Sequence changes in a nanobody against a bacterial HicB-like antitoxin

The target is a bacterial protein containing a HicB-like antitoxin domain, and the sequence used may cover only that domain. The binding site combines a strand edge with a neighbouring helical surface.

Target sequence: MEIDFTTQIWKEGKMYVSYAKELDVSSCGKTIKEAKKNLIEAVECFLETAEEMGTLDQILEEAGFMKKRNVWKSPQVISMEKTRIAIPG

Starting nanobody (VHH): QVQLVESGGGLVQAGGSLRLSCAASGSISSIRFWGWYRQAPGKQRELVAAIDSDGDTGYADSVKGRFTISRDNAKNTVYLQMNSLKPGDTAVYYCNLFARPSGFLTLYWGQGTQVTVSS

Computed backbone of the complex, before any changes:
Amino acid sequence: MEIDFTTQIWKEGKMYVSYAKELDVSSCGKTIKEAKKNLIEAVECFLETAEEMGTLDQILEEAGFMKKRNVWKSPQVISMEKTRIAIPG
Amino acid sequence: QVQLVESGGGLVQAGGSLRLSCAASGSISSIRFWGWYRQAPGKQRELVAAIDSDGDTGYADSVKGRFTISRDNAKNTVYLQMNSLKPGDTAVYYCNLFARPSGFLTLYWGQGTQVTVSS
């Protein structure tokens, strides 16, 4: 059984933060590579724990994943944009 | 930020009992999962038991009926009561925690405590 998910990485001070968007799980590292590795570990542990709790399918369905054959597919990302607006007043 | 400190490991005869503790400190706004993994020499780390924010628990098949996970919110501590221990339970036991110190859910690990079950 496989799963895909969206990874976002940004820098906070001297650390890189990694984030699994659909699962709301984060990690960090001193390099981008380390932050990604740590995030994969965290997601693996999260999914293992959810499976042992008997709630994995529910969690993934509520997060918008769809099960197709042997893969949980994340929601399709159509666009990612920065949008600017003025603060009223 | 968040630190986990395990205790309670040791050497015990088969059939005996041990109670592991894992105390959390630091900035914790919420806890999603709190649990225990173990790793025996030459084997992959495996999930043993977990407790969620609602108090529901899950156990690996190999420990069901023998191990009980619980937590004390006042002491910010999770416990693993291990009864009817077998030599196959020999491993380093690691506490882990999914918590939100600043908004995102983050995984924290303890340093591990050795449990040795002699036959």
């Amino acid at each position: 059984m496989e799963i895909d998910f969206t990874t976002q990485i940004w820098k906070e001070g001297k650390m890189y933060v990694s984030y699994a968007k659909e699962l709301d799980v984060s990690s960090c590292g001193k390099t981008i590579k380390e932050a990604k590795k740590n995030l994969i570990e965290a997601v693996e542990c999260f999914l293992e724990t959810a499976e042992e709790m008997g709630t994995l399918d529910q969690i993934l369905e509520e997060a918008g994943f769809m099960k197709k054959r042997n893969v949980w597919k994340s929601p399709q990302v159509i666009s990612m944009e920065k949008t600017r607006i003025a603060i009223p007043g | 930020q968040v630190q986990l400190v395990e205790s309670g490991g040791g050497l015990v005869q088969a059939g005996g009992s041990l109670r592991l503790s894992c105390a959390a400190s630091g900035s914790i706004s919420s806890i999603r999962f709190w649990g225990w993994y173990r790793q025996a020499p030459g084997k992959q780390r495996e999930l043993v038991a977990a407790i969620d924010s609602d108090g529901d628990t899950g156990y690996a098949d190999s420990v069901k009926g023998r191990f009980t996970i619980s937590r004390d919110n006042a002491k910010n501590t999770v416990y693993l009561q291990m009864n009817s221990l077998k030599p196959g339970d020999t491993a380093v036991y690691y506490c882990n925690l999914f918590a939100r110190p600043s908004g995102f859910l983050t995984l924290y690990w303890g340093q591990g405590t050795q449990v040795t079950v002699s036959s």

Numbering is sequential along each chain and follows no antibody scheme. All structures and effects on binding described here are computed predictions, not measurements. Each mutant is made from the current lead, initially the starting nanobody, and compared with it. Changes always refer to the binder, and target residues are marked as such.

Mutant 1 is F33H+F104L+T106S. In CDR1, F33 packs against target F46, T49 and A50; in CDR3, F104 lies against target W10, Y19 and S26, and T106 hydrogen-bonds to target S26. Predicted binding is essentially unchanged, and the starting design remains the lead. H33 trades target A50 for M53 and hydrogen-bonds to target T49, while L104 and S106 keep their predecessors' partners. Binder L105 loses its contacts with target D24 and V25, so gains and losses may cancel.

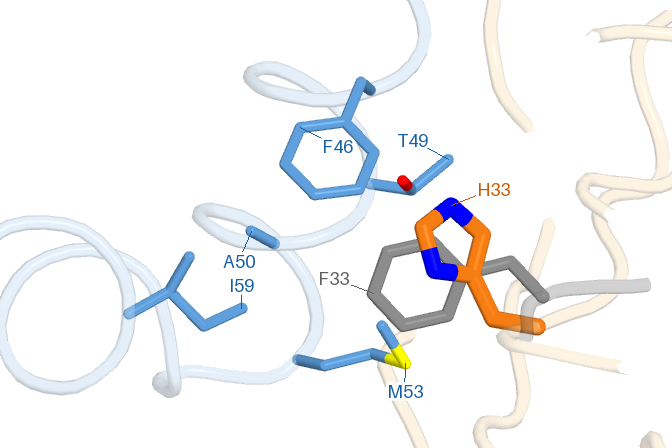
F33H beside target F46, T49, A50 and M53, with the old side chain gray, the new one orange and target residues blue. Dashes in these pictures mark polar contacts in a single prediction; the description keeps to bonds found in a majority of the models.

Mutant 2, F104P, replaces only the CDR3 ring that touches target W10, Y19 and S26. The modelled interaction gets stronger, and this becomes the current lead. P104 gives up target W10, keeps Y19 and S26, and adds D24. Proline may stiffen the loop just ahead of binder L105, whose backbone pairs with the target strand at D24 and S26.

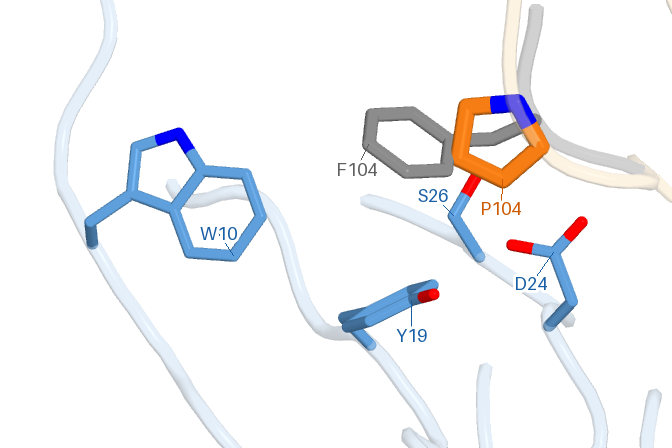
F104P with target W10, Y19, D24 and S26.

Mutant 3, F33Y, adds a hydroxyl to the ring resting on target F46, T49 and A50. Predicted binding stays about the same, and the change is not kept. Y33 still meets target F46 and T49 but no longer A50, and its hydroxyl apparently finds no partner here.

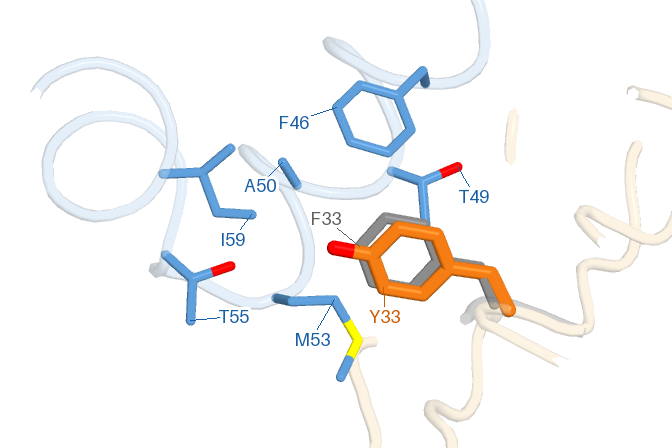
F33Y among target F46, T49, A50, M53 and T55.

Mutant 4, F98Y, alters a CDR3 residue packed against target A42, C45 and F46. It is predicted to bind more weakly. Y98 hydrogen-bonds to the target backbone at A42 and F46, while binder L107 loses contact with target C45. The new bonds probably do not repay the cost of burying a hydroxyl in this nonpolar patch.

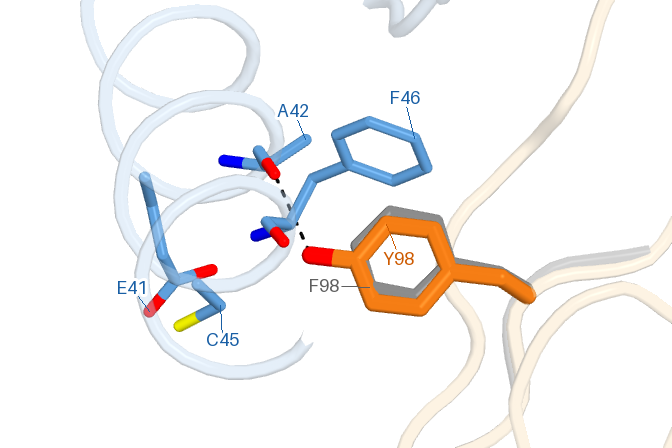
F98Y near target A42, C45 and F46.

Mutant 5, T57S, trims a CDR2 residue that only grazes target M53. The modelled interaction is about as strong as before, so the lead stands. Serine is equally peripheral, suggesting that the lost methyl contributes little.

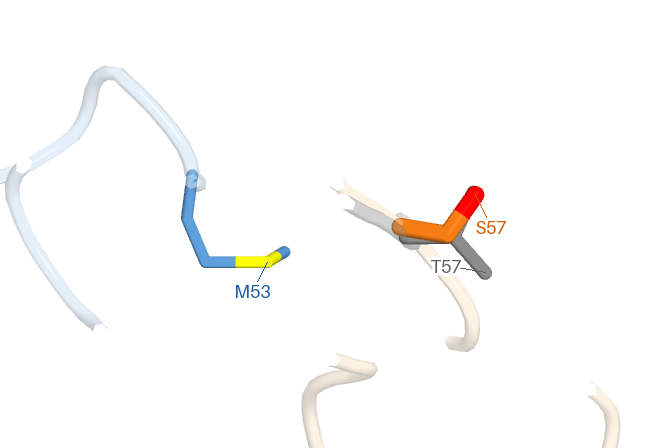
T57S next to target M53.

Mutant 6 is F33Y+A50K+Y59I. F33 sits on target F46, T49 and A50; in CDR2, binder A50 lies just within reach of target T49 and M53, and Y59 brushes target E52. Predicted binding is greatly reduced, and no reliable complex emerges. Since F33Y alone is tolerated, suspicion falls on the CDR2 changes. A long, charged lysine may not fit beside the helix, but its effect cannot be separated from that of Y59I.

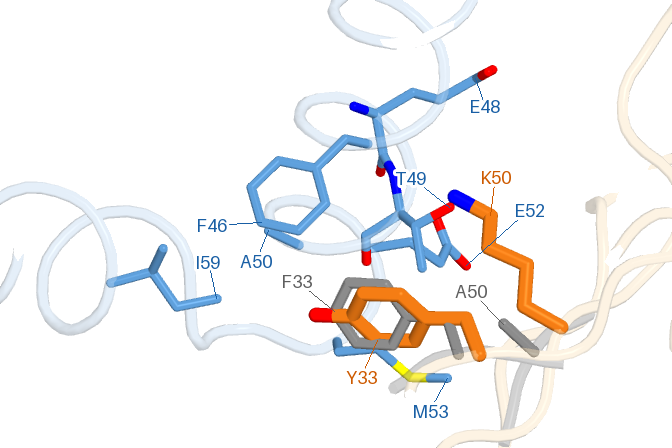
F33Y and A50K with target F46, T49, A50, E52 and M53.

Mutant 7, F33L, puts an aliphatic side chain in place of the ring on target F46, T49 and A50. The modelled interaction gets weaker. L33 reaches target F46, T49 and M53, and framework Y37 shifts its hydrogen bond from target E48 to T49. A flat ring probably covers this helical surface better than leucine does.

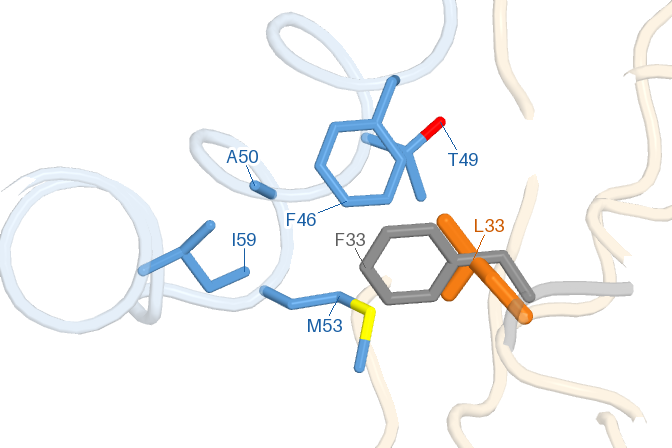
F33L against target F46, T49, A50 and M53.

Mutant 8 is G58S+F98L+P104N. G58 in CDR2 makes marginal contact with target E52 and M53, F98 covers target A42, C45 and F46, and P104 meets target Y19, D24 and S26. This mutant is predicted to bind much more weakly. S58 gains packing and a hydrogen bond to the target E52 backbone, but L98 retains only target F46 and N104 loses target D24. Poorer packing and a looser CDR3 could both contribute.

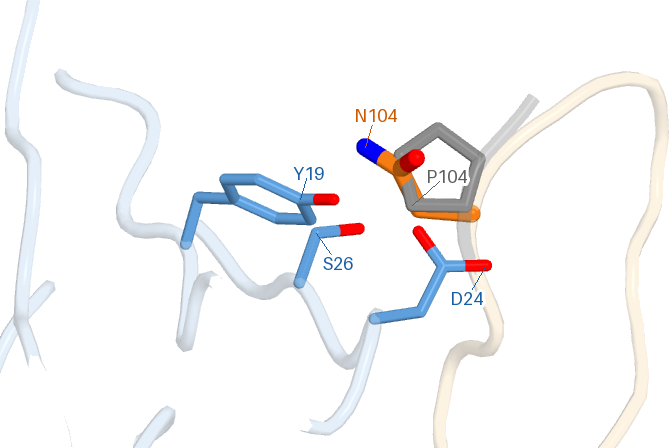
P104N with target Y19, D24 and S26.

Mutant 9 is G58P+L105F+T106I. G58 skims target E52 and M53, and T106 hydrogen-bonds to target S26. L105 pairs its backbone with target D24 and S26 and packs its side chain against target V25 and F46. Predicted binding falls sharply. P58 and I106 pack against their predecessors' neighbours, but F105 keeps only the backbone bonds, and binder F98 moves from target C45 toward V25. The larger ring at 105 may disturb the hydrophobic core, though no change is tested alone.

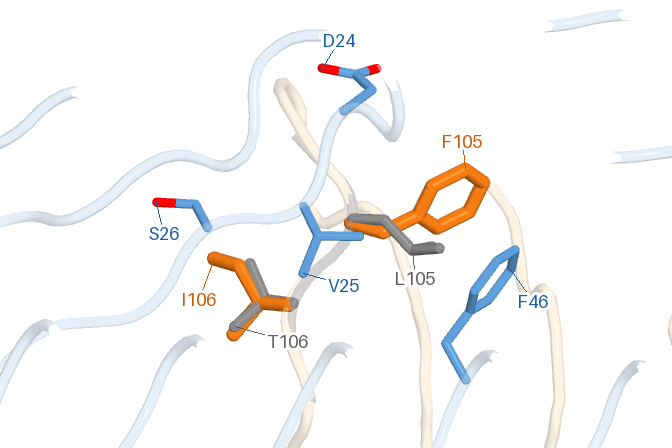
L105F and T106I near target D24, V25, S26 and F46.

Mutant 10, L105V, shortens the side chain that reaches target V25 and F46. Predicted binding is reduced. The backbone pairing survives but both packing contacts disappear, so valine seems too short to bridge the target's strand and helix.

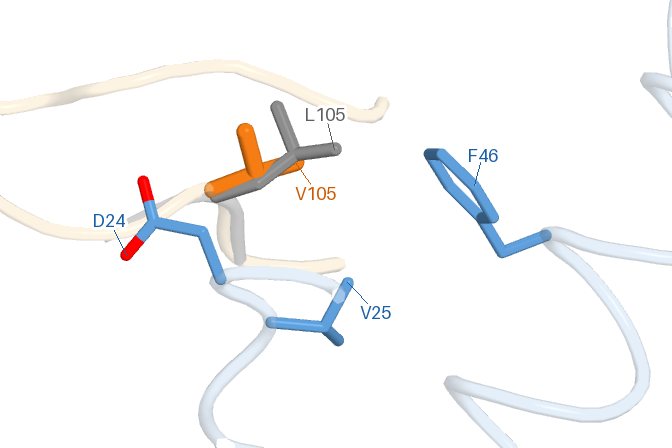
L105V with target D24, V25 and F46.

Mutant 11, T57N, places an amide at the CDR2 position bordering target M53. There is no appreciable change in predicted binding, and it is not carried forward. N57 also makes little contact, consistent with a tolerant position at the rim.

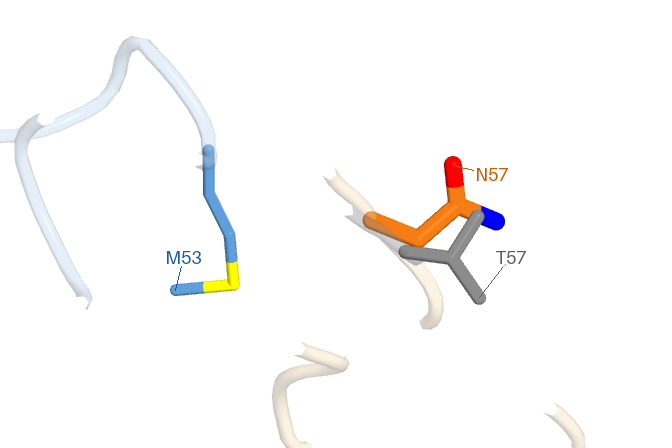
T57N beside target M53.

Mutant 12, L105Q, introduces a polar side chain where leucine packs against target V25 and F46. The modelled interaction gets much weaker. Q105 keeps the strand pairing and target V25, and adds a hydrogen bond to the target L23 backbone, but loses target F46. An amide is probably costly to bury here. All the replacements at 105 lose target F46, which suggests that this contact matters.

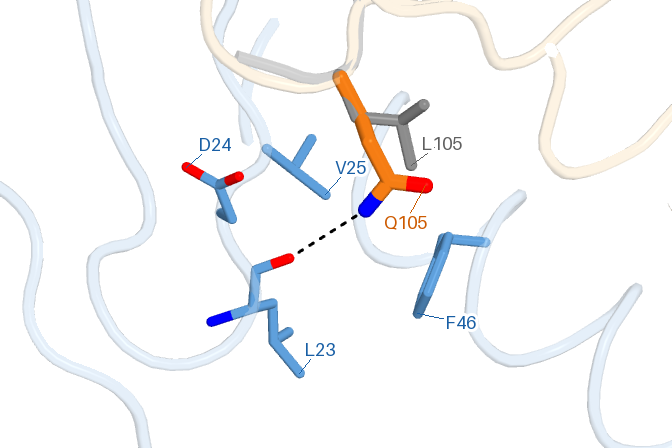
L105Q among target L23, D24, V25 and F46.

Mutant 13 is F33A+A50L+P104H. F33 contacts target F46, T49 and A50, binder A50 grazes target T49 and M53, and P104 rests on target Y19, D24 and S26. Predicted binding is far weaker, with the nanobody's placement too uncertain to assign contacts. Removing the ring, crowding position 50 and losing the proline are all plausible causes.

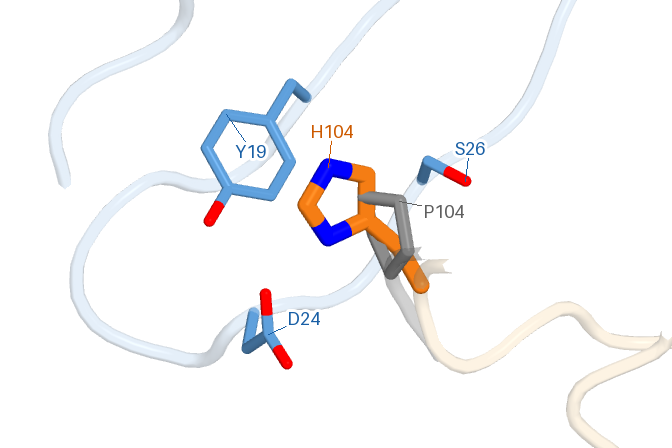
P104H with target Y19, D24 and S26.

Mutant 14 is A50S+F98A+L107R. Binder A50 lightly touches target T49 and M53, while F98 and CDR3 residue L107 both cover target A42 and C45, with F98 also reaching target F46. Predicted binding is greatly reduced, and no dependable binding mode is found. Removing a large hydrophobic side chain and adding a charge over the same nonpolar patch is a likely, though unconfirmed, explanation.

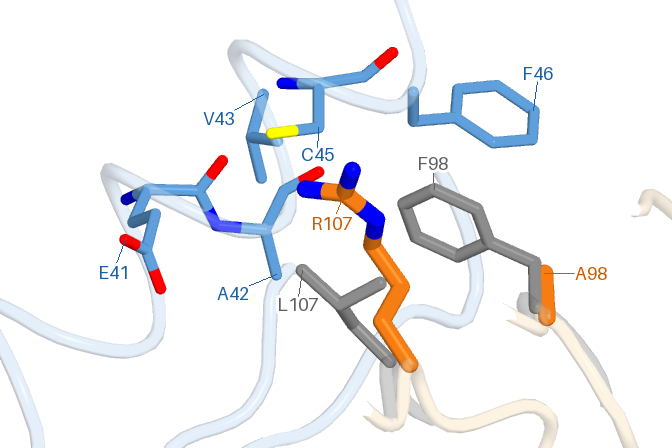
L107R and F98A, overlaid on the current lead's pose, with target E41, A42, C45 and F46.

Mutant 15, P104Y, puts an aromatic ring in place of the proline on target Y19, D24 and S26. It is predicted to bind more weakly. Like the original phenylalanine, Y104 touches target W10, Y19 and S26 but not D24. Reaching target W10 seems to be worth less than proline's fit or rigidity.

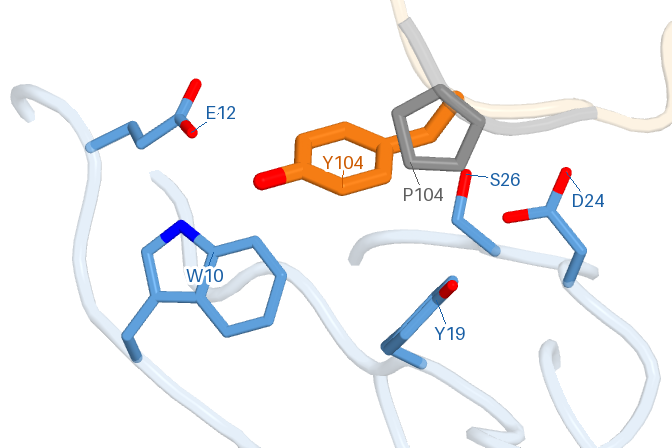
P104Y near target W10, Y19, D24 and S26.

Mutant 16, P104R, swaps the same proline, on target Y19, D24 and S26, for a long cationic residue. The modelled interaction gets weaker. R104 packs against target W10, Y19 and S26 and forms a salt bridge with target E12. That ion pair apparently cannot offset the lost target D24 contact and the added flexibility.

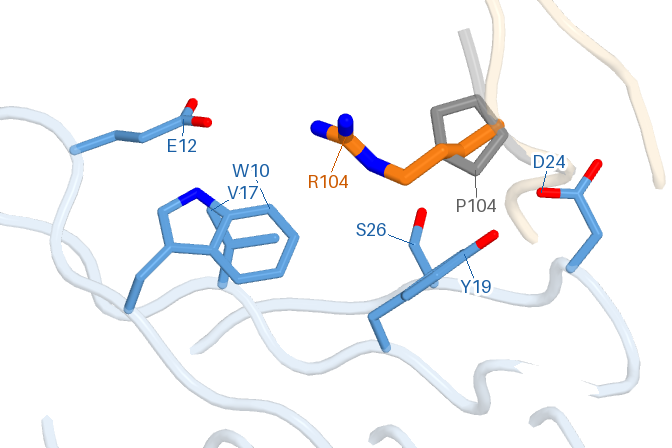
R104 replacing P104, with target W10, E12, Y19, D24 and S26.

Mutant 17, T106V, replaces the hydroxyl that hydrogen-bonds to target S26 with a methyl. Predicted binding is improved, making this the current lead. V106 loses the bond and hardly meets target S26, so the contacts do not explain the gain. Valine may favor an extended backbone beside L105 without presenting a hydroxyl that must shed water.

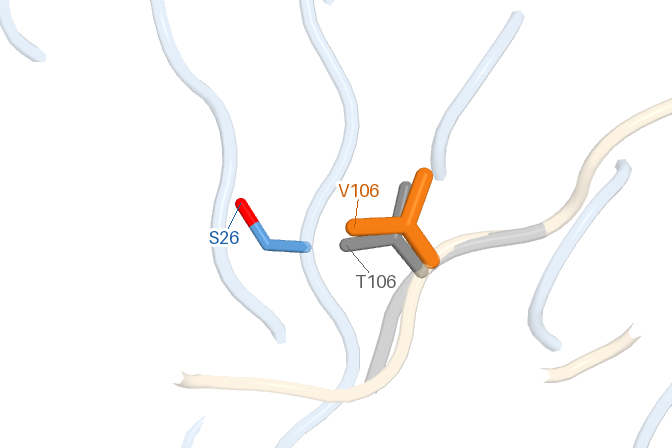
T106V next to target S26.

Mutant 18 is F33Y+D56N+F98I. In the current lead, F33 packs against target F46, T49, A50 and M53, D56 in CDR2 grazes target M53, and F98 covers target A42, C45 and F46. The mutant is predicted to bind more tightly and takes the lead. Y33 keeps those partners, adds target I59 and hydrogen-bonds to target T55. N56 stays peripheral, and I98 holds target C45 and F46 but not A42. Binder L47, P104 and L107 gain target T49, V25 and E41, respectively. A smaller residue at 98 may let the surfaces settle closer, but no single change can be credited, and F33Y alone was neutral in an earlier lead.

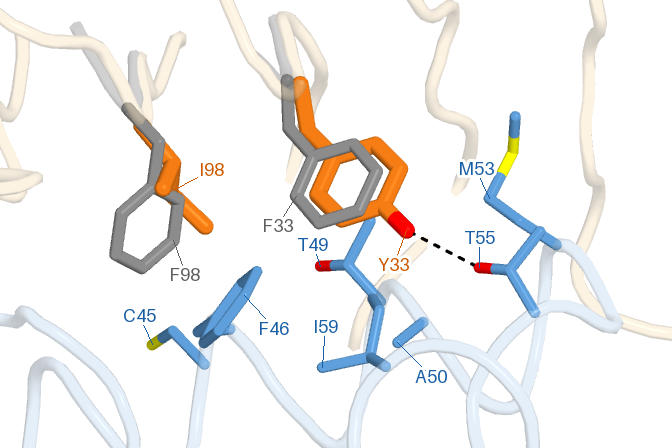
F33Y and F98I with target C45, F46, T49, M53, T55 and I59.

The best design overall carries F33Y+D56N+F98I+F104P+T106V. Its modelled interaction is much stronger than that of the starting nanobody, and its interface is predicted with confidence.

Final sequence: QVQLVESGGGLVQAGGSLRLSCAASGSISSIRYWGWYRQAPGKQRELVAAIDSDGNTGYADSVKGRFTISRDNAKNTVYLQMNSLKPGDTAVYYCNLIARPSGPLVLYWGQGTQVTVSS

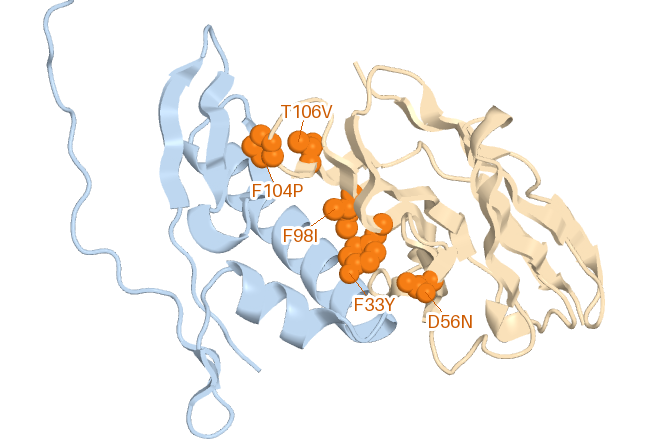
The final complex, with the target pale blue, the binder pale orange and the side chains that differ from the start as orange spheres.

For this target, the predictions favor a hydrophobic centre around target F46, next to backbone pairing with the strand edge at target D24 and S26. Leucine at binder 105 serves both roles, and is best flanked by proline at 104 and valine at 106. They also favor an aromatic ring at 33 across the helical surface and a nonpolar residue, phenylalanine or isoleucine, at 98 over target C45 and F46. The final model retains L107 on the same patch, salt bridges from binder R100 to target D24 and from binder R45 to target E41, and helix contacts from framework Y37, L47 and W109, although none of these is tested alone. Position 57 tolerates small polar replacements.

The predictions disfavor a shorter or polar side chain at 105, tyrosine at 98, leucine at 33 and bulky residues at 104. Alanine is the cautious choice at binder 50, where replacements appear only in strongly weakened combinations. Throughout, an extra hydrogen bond or salt bridge is no guarantee of tighter predicted binding, especially when it costs packing.